# Designing a minibinder for RecX

The target is the regulatory protein RecX from Streptococcus.

Target sequence: MSQNLTSGDKGGYVLKQKLLQKGIKASLIDQKIADLDFSSLAEKVAEKLLRKYQNKLSTKTLKDKIIQTMMTKGFSYSEAKDAFNTLEIEKDEEQEFYLLNKELEKQYRKFSKKYEGYELKQRLTQNLARKGFSYDDINSALRDYL

Starting binder sequence: SDDDEEDSSASDDELAQMLEMLKEMVELVEEIIAAGDESEEERERLEQIIALLMRMVELIIDVVDDDELLEEAEELYERLRRLMRRVRR

A model of the two together, with the target as the first chain:
Amino acid sequence: MSQNLTSGDKGGYVLKQKLLQKGIKASLIDQKIADLDFSSLAEKVAEKLLRKYQNKLSTKTLKDKIIQTMMTKGFSYSEAKDAFNTLEIEKDEEQEFYLLNKELEKQYRKFSKKYEGYELKQRLTQNLARKGFSYDDINSALRDYL
Amino acid sequence: SDDDEEDSSASDDELAQMLEMLKEMVELVEEIIAAGDESEEERERLEQIIALLMRMVELIIDVVDDDELLEEAEELYERLRRLMRRVRR
């Protein structure tokens, strides 16, 4: 509370008030930005990405893809992670095995030209695990395929 | 039930509310620019605000299912593009 604002510095006071008035509007914008519910928007973005990728990616890879894509869109890791955790992901074991077997066939064509036996199995296992499939599923699929 | 996409009636209510808040912010930005006396520092801050608002509207456009909300969001995006051009000149 300055007691001398009204007399000696009338030109400075007017300028300060004009700057404060503009700062108030910009501050109001910043305040409204802070009041925006980014988590609700993040949830809707995550839901759309889930629908886009759910039938194309394993469950583990799906999480990484959704979070990474949301961060590219400007969400923080925390916002993306929290939004992902709100998703109701249906555990479709049939779809997971379908995707696994499709990828297994692709990797087999690639590595069977160069490897066989135990070495081939190790290469397939490592590459399928890198694609986000669980070792239990991979072992089961390789048991049936090989 | 009319369980169109993603529970569109319920989730689009939240998007509509957010779009209204974004419209209010765009109106404030328009008022500041219309006054025409912003400093270089204020212009830089406005540019950052406009870019953020454009990104948020883009996200709404990406996820909204209601055609009327989509049209409103696209119109708001065009307002922001024009504001960005004015700020950068």
């Amino acid at each position: 509370m300055s007691q001398n604002l009204t007399s000696g510095d009338k030109g400075g006071y007017v300028l300060k008030q004009k700057l404060l008035q503009k700062g108030i509007k910009a501050s109001l914008i910043d305040q409204k930005i802070a009041d925006l519910d980014f988590s609700s928007l993040a949830e809707k973005v995550a839901e759309k990405l889930l629908r886009k990728y759910q039938n194309k990616l394993s469950t583990k890879t799906l999480k990484d893809k959704i979070i990474q894509t949301m961060m590219t869109k400007g969400f923080s890791y925390s916002e993306a992670k929290d939004a992902f955790n709100t998703l109701e992901i249906e555990k479709d074991e049939e779809q997971e095995f379908y995707l696994l077997n499709k990828e297994l066939e692709k990797q087999y064509r690639k590595f069977s030209k160069k490897y066989e036996g135990y070495e081939l199995k190790q290469r397939l296992t490592q590459n399928l695990a890198r694609k986000g499939f669980s070792y239990d599923d991979i072992n089961s699929a390789l048991r049936d395929y090989l | 039930s009319d369980d169109d996409e993603e529970d569109s009636s319920a989730s689009d209510d939240e998007l509509a509310q957010m779009l209204e808040m974004l419209k209010e912010m765009v109106e404030l930005v328009e008022e500041i620019i219309a006054a025409g006396d912003e400093s270089e520092e204020e212009r830089e801050r406005l540019e950052q605000i406009i870019a953020l608002l454009m990104r948020m509207v883009e996200l709404i456009i990406d996820v909204v299912d209601d055609d009327e909300l989509l049209e409103e969001a696209e119109e708001l995006y065009e307002r922001l593009r024009r504001l960005m051009r004015r700020v950068r000149r």

All structures and changes in binding described here are a model's predictions, not experimental observations.

## 1. E14P, L22F and L59Y

With E14P and L22F in helix 1 and L59Y in helix 2, the mutant is less likely to bind than the starting design, by the model. Neither sequence has a reliable docked position, so contacts cannot explain the decline. Proline tends to disrupt helices, but its effect is not separated here.

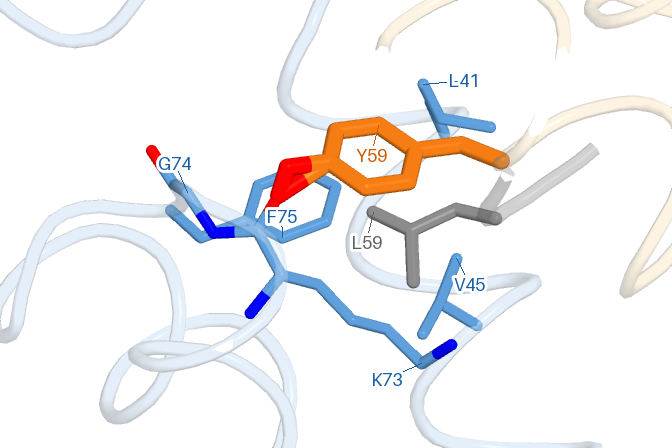
L59Y near target Leu41, Val45 and Phe75, with the old side chain gray, the new one orange and target residues blue. The close-ups each come from a single predicted structure, whose polar contacts are dashed; the description keeps to bonds found in a majority of the models.

## 2. L28I, E42K, I60V and V63I

The model finds binding less likely with L28I in helix 1 and E42K, I60V and V63I in helix 2. One mutation reverses a charge and the rest reshape hydrophobic side chains. The binder still has no dependable placement, leaving the cause unclear.

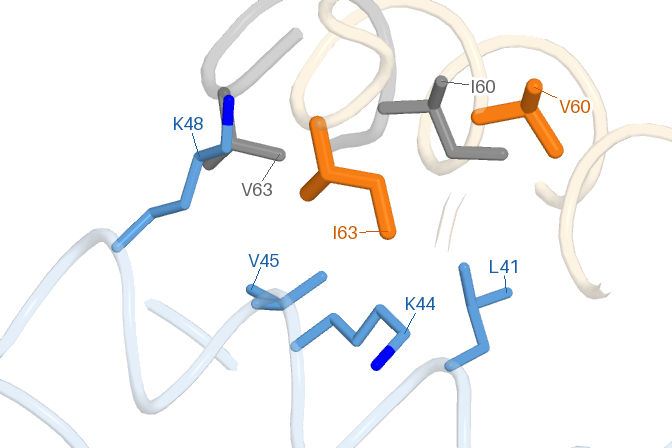
V63I and I60V with target Leu41, Lys44, Val45 and Lys48.

## 3. L28Y

L28Y alone leaves the predicted chance of binding about the same. An aromatic ring on helix 1 does not settle the binder onto RecX. Without a defined interface, this says little about which side chain the position needs.

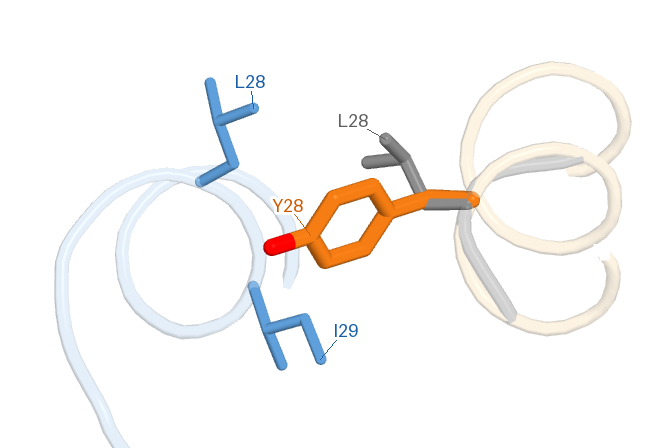
L28Y near target Leu28 and Ile29, with the old binder overlaid on the new pose.

## 4. S11I, L28I and E42K

Combining S11I and L28I in helix 1 with E42K in helix 2 makes binding less likely, by the model. The docking remains uncertain. L28I and E42K also appear in mutant 2, which casts suspicion on the pair without implicating either individually.

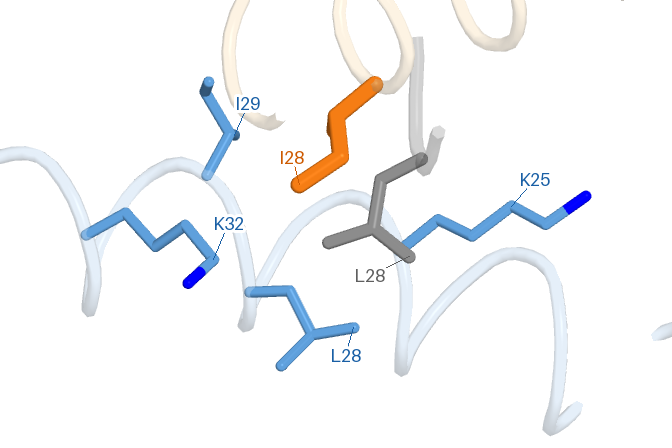
L28I with target Lys25, Leu28, Ile29 and Lys32.

## 5. E14D, L28Q and I60S

The mutant carrying E14D, L28Q and I60S is about as likely to bind as the start, by the model. An acid is shortened and a hydrophobic residue on each of helices 1 and 2 becomes polar, but no trustworthy interface emerges.

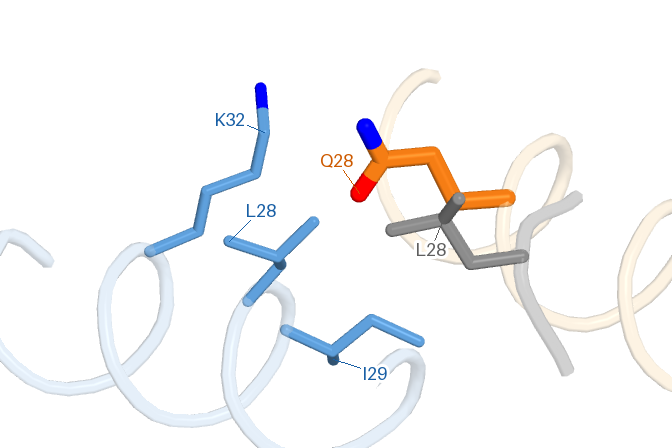
L28Q with target Leu28, Ile29 and Lys32.

## 6. E14I, L52P and R55L

E14I in helix 1, with L52P and R55L in helix 2, lowers the predicted likelihood of binding. There are again no reliable contacts to compare, although a proline within helix 2 could strain the fold. The starting sequence remains the best design so far.

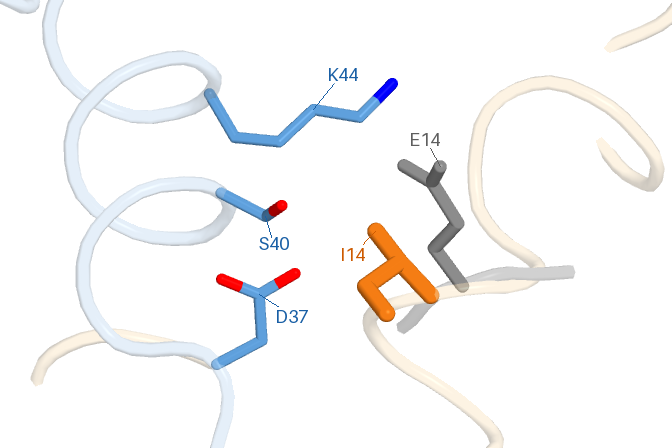
E14I with target Asp37, Ser40 and Lys44.

## 7. A35M

A35M, at the end of helix 1, makes the binder far more likely to bind, by the model. The complex now takes a well-defined pose. The binder's Met35 rests against target Gln21, Lys22 and Lys25, and its backbone forms a hydrogen bond with target Lys18.

Lysine is charged at its tip but has a hydrocarbon stem. A long, flexible methionine can lie along such stems where alanine probably falls short. This mutant becomes the best design so far.

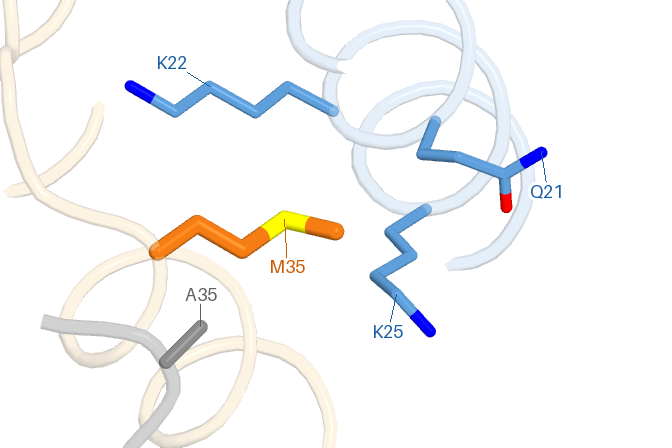
A35M with target Gln21, Lys22 and Lys25.

## 8. D65E

With D65E, in the loop after helix 2, binding is predicted to be about as likely as before. The binder's Asp65 has no persistent partner, whereas the longer glutamate forms a salt bridge with target Arg51. Binder Met35 also settles against target Lys18. An exposed salt bridge competes with water, which may be why it adds so little. The mutation is not kept.

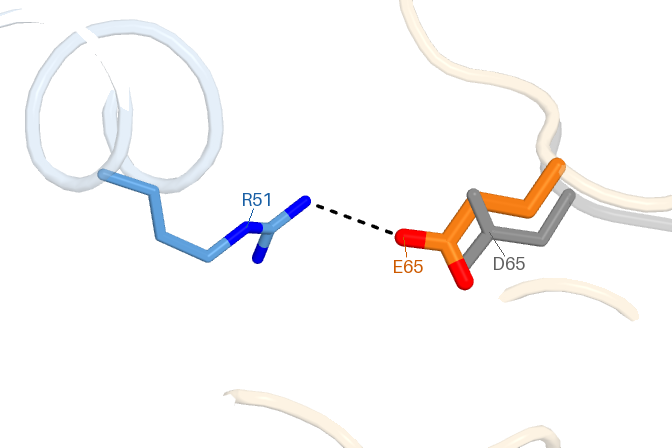
D65E with target Arg51.

## 9. E14D

Shortening an acid in helix 1 through E14D makes no real difference to the modelled chance of binding. Aspartate preserves the salt bridge to target Lys44 but loses glutamate's packing against it, while binder Met35 again picks up target Lys18. Either acid appears to serve, and Glu14 stays.

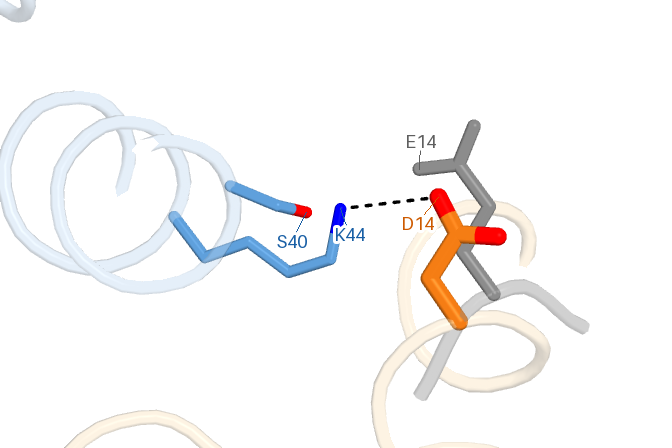
E14D with target Ser40 and Lys44.

## 10. M21I, M25I and E58A

The mutant with M21I and M25I in helix 1 and E58A in helix 2 is more likely to bind, by the model. Both original methionines touch target Leu36. Ile21 keeps that contact and exchanges target Asp35 for Lys32. Ile25 keeps target Lys32 and shifts from Leu36 to Ile29 and Ile33. Position 58 has no lasting contact either way. Elsewhere, binder Glu14 gains a hydrogen bond to target Ser40, and Met35 packs against target Lys18.

Compact, branched side chains plausibly suit this hydrophobic stripe, though the credit cannot be divided. All three mutations enter the best design so far.

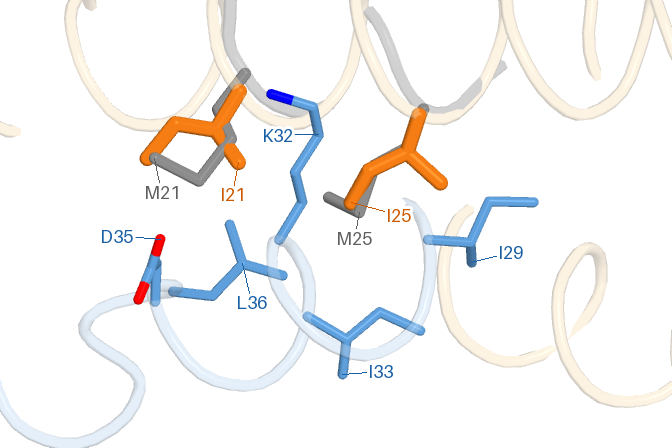
M25I and M21I with target Ile29, Lys32, Ile33, Asp35 and Leu36.

## 11. M18N, L28Y, M35Q and V63E

Binding becomes far less likely, by the model, with M18N, L28Y, M35Q and V63E, and the defined pose disappears. In the best design so far, Met18 lies against target Asp37 and Leu41, binder Leu28 against target Lys25, Leu28, Ile29 and Lys32, and Val63 against target Lys44, Val45 and Lys48. Adding polar groups at these sites and at the Met35 anchor probably sacrifices too much nonpolar packing at once.

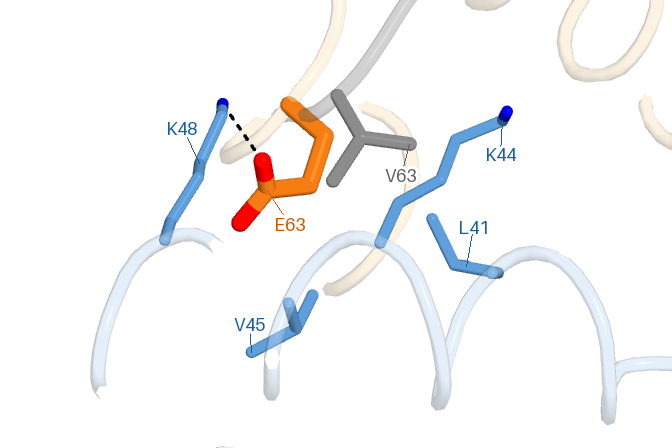
V63E with target Leu41, Lys44, Val45 and Lys48.

## 12. E24D, L28F, G36A and I60F

E24D, L28F, G36A and I60F together leave the binder far less likely to bind, by the model, and without a reliable placement. Shortening binder Glu24 may disturb its salt bridge to target Lys32. Phenylalanine could crowd the surface under binder Leu28, or at position 60, where isoleucine only grazes target Leu41. Alanine may restrict the loop where Gly36 makes a backbone hydrogen bond to target Lys22. Any of these could contribute.

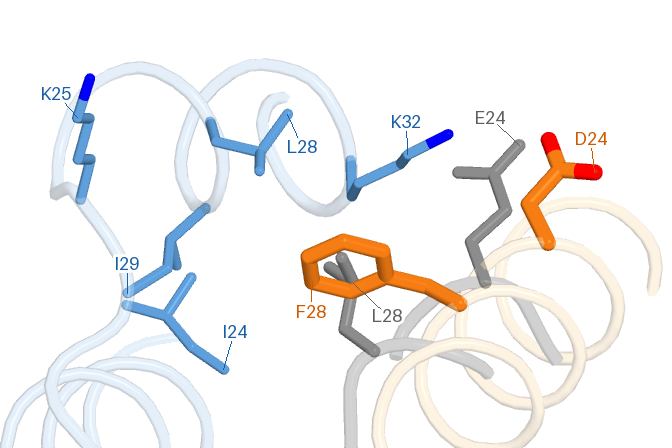
L28F and E24D with target Lys25, Leu28, Ile29 and Lys32.

## 13. I25E, D37M, E38D and L52F

The model rates the mutant with I25E, D37M, E38D and L52F far less likely to bind, and can no longer dock it convincingly. I25E puts a charge where the binder covers target Ile29 and Ile33, a likely penalty. D37M removes the loop's salt bridge to target Lys18, and L52F enlarges a helix 2 residue resting on target Ile33. Binder Glu38 only brushes target Lys22, so shortening it may matter less.

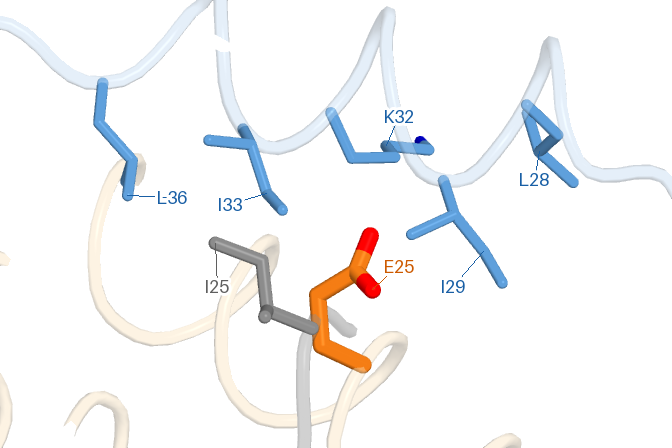
I25E with target Ile29, Lys32, Ile33 and Leu36.

## 14. I21V, I25V, L28A and L59Y

With I21V, I25V, L28A and L59Y, the predicted likelihood of binding falls sharply and the pose becomes uncertain. The helix 1 mutations all shrink side chains covering the target from Lys25 to Leu36, possibly leaving gaps. On helix 2, a bulky tyrosine replaces a leucine nestled against target Leu41, Lys73 and Phe75. Underfilling and overfilling cannot be told apart here.

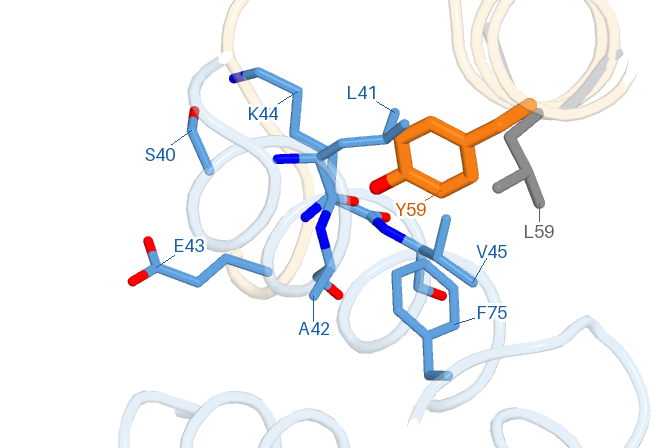
L59Y near target Leu41, Val45 and Phe75, with the mutant overlaid on the earlier design's pose.

## 15. E38P, E42Y, L52V and D62N

The loop mutation E38P, joined by E42Y, L52V and D62N in helix 2, yields a design that is less likely to bind, by the model. Pro38 skims target Lys22 as glutamate does. Tyr42 trades a salt bridge to that lysine for packing on target Ala26, and Val52 no longer reaches target Ile33. Asn62 packs and hydrogen-bonds with target Lys73, but gives up aspartate's salt bridges to Lys48 and Lys73.

Binder Arg55 and Asp65 gain salt bridges to target Glu79 and Lys48, respectively. Meanwhile, binder Glu14, Ile21 and Asp37 lose contacts with target Ser40, Lys32 and Lys18. The lost charge pairs and packing seem to outweigh the gains.

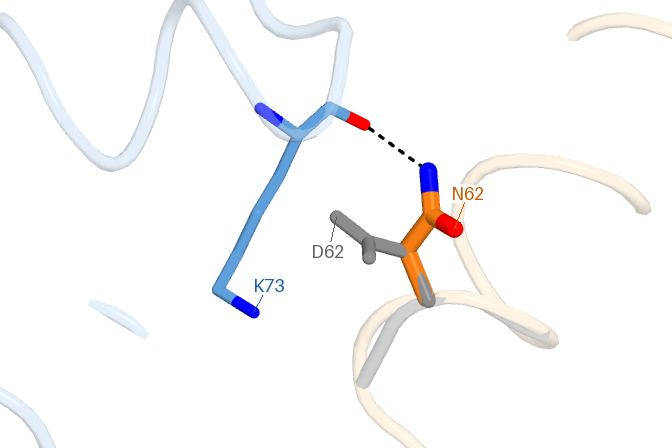
D62N with target Lys73, with the old binder overlaid on the new pose.

## 16. M18Q, L22A, I49V and D65E

M18Q, L22A, I49V and D65E make binding more likely, by the model. On helix 1, Gln18 gives up methionine's contact with target Leu41, but hydrogen-bonds to the backbone of target Asp35 and Asp37 and packs against Leu36 and Asp37. Ala22 retains only a light touch on target Leu36. On helix 2, Val49 meets target Ile33 as well as Ile29, and binder Met56 and Ile60 settle onto target Leu41. Glu65 pairs with target Arg51, while binder Glu14 loses its bond to target Ser40.

Glutamine's amide suits the exposed backbone of a loop, and the smaller side chains may let the helices sit closer. D65E alone is neutral in mutant 8, so the gain probably involves the others. All four are carried into the best design so far.

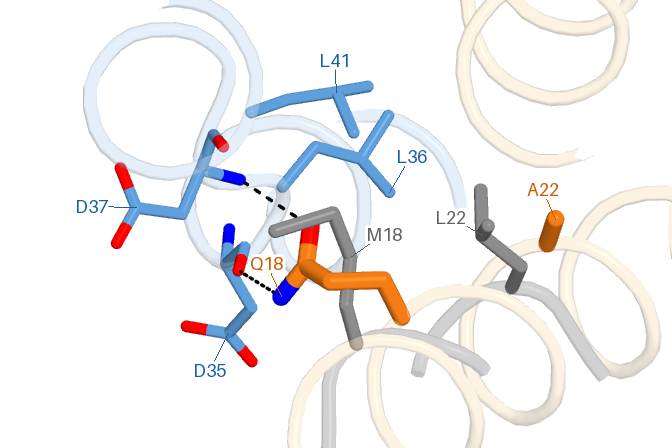
M18Q and L22A with target Asp35, Leu36, Asp37 and Leu41.

## 17. L59K

The single mutation L59K makes the binder far less likely to bind, by the model. Leu59 on helix 2 sits against target Phe38, Leu41 and Phe75, and with lysine there the defined pose is lost. The probable cause is the cost of bringing a charged group out of water into a hydrophobic patch. Leucine stays.

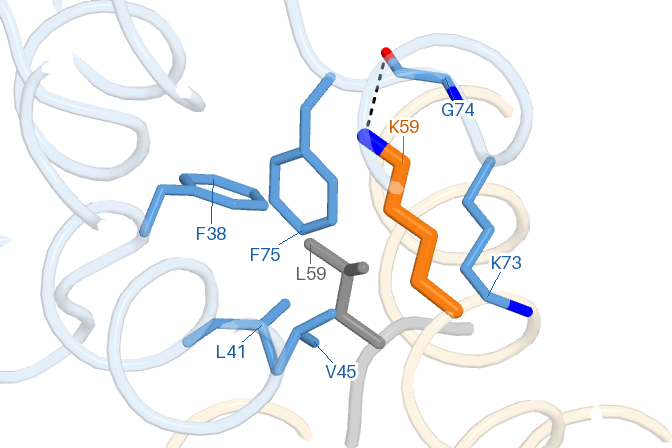
L59K with target Phe38, Leu41, Lys73 and Phe75.

## 18. D7N, M35H and L59R

The mutant bearing D7N, M35H and L59R is far less likely to bind, by the model, although it stays docked. Loop position 7 has no steady partner before or after. His35 only brushes target Lys18 and Lys25, losing methionine's close packing and backbone hydrogen bond. The neighboring binder residues Gly36 and Asp37 lose their bonds to target Lys22 and Lys18, respectively.

Arg59 keeps leucine's hydrophobic partners and hydrogen-bonds to the backbone of target Gly74, and binder Asp62 gains packing against target Lys73. The loosened anchor and a charge in the hydrophobic patch may both be costly. The mutations are not kept.

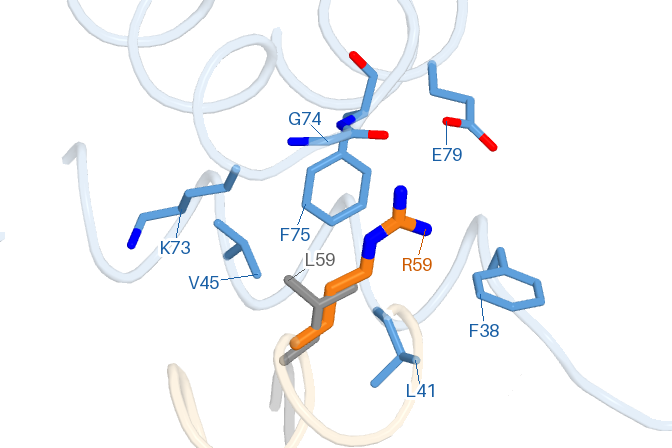
L59R with target Phe38, Leu41, Gly74, Phe75 and Glu79.

## What RecX wants from a binder

The best design overall is mutant 16, which carries M18Q, M21I, L22A, M25I, A35M, I49V, E58A and D65E. By the model, it is far more likely to bind than the start and has a well-defined interface.

Final sequence: SDDDEEDSSASDDELAQQLEIAKEIVELVEEIIAMGDESEEERERLEQVIALLMRMVALIIDVVEDDELLEEAEELYERLRRLMRRVRR

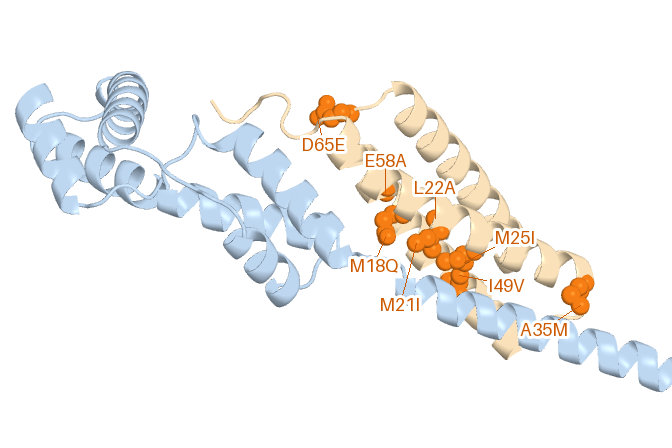
The final complex, with the target pale blue, the binder pale orange and side chains that differ from the start shown as orange spheres.

The predictions favor two helices laid across hydrophobic surface. The clearest preferences, each supported by a single mutation, are methionine at binder position 35, against target Lys18, Gln21, Lys22 and Lys25, and leucine at 59, against target Phe38, Leu41 and Phe75.

Evidence from grouped mutations is less direct. It favors aliphatic side chains at binder Ile21, Ile25, Leu28, Val49 and Leu52, covering the target from Lys25 to Phe38, and at Val63 beside target Val45. Binder Gln18 supplies an amide for the target backbone at Asp35 and Asp37.

Around this core, the favored design pairs binder Glu14, Glu24, Glu31, Asp37, Glu42 and Asp62 with target lysines, and binder Arg45 and Arg55 with target Asp30 and Glu79. An added peripheral salt bridge, as at position 65, does little alone. The predictions argue against charges in the hydrophobic core and, more tentatively, against shrinking several core residues together, crowding them with aromatic rings or removing the acids that face the target's lysines.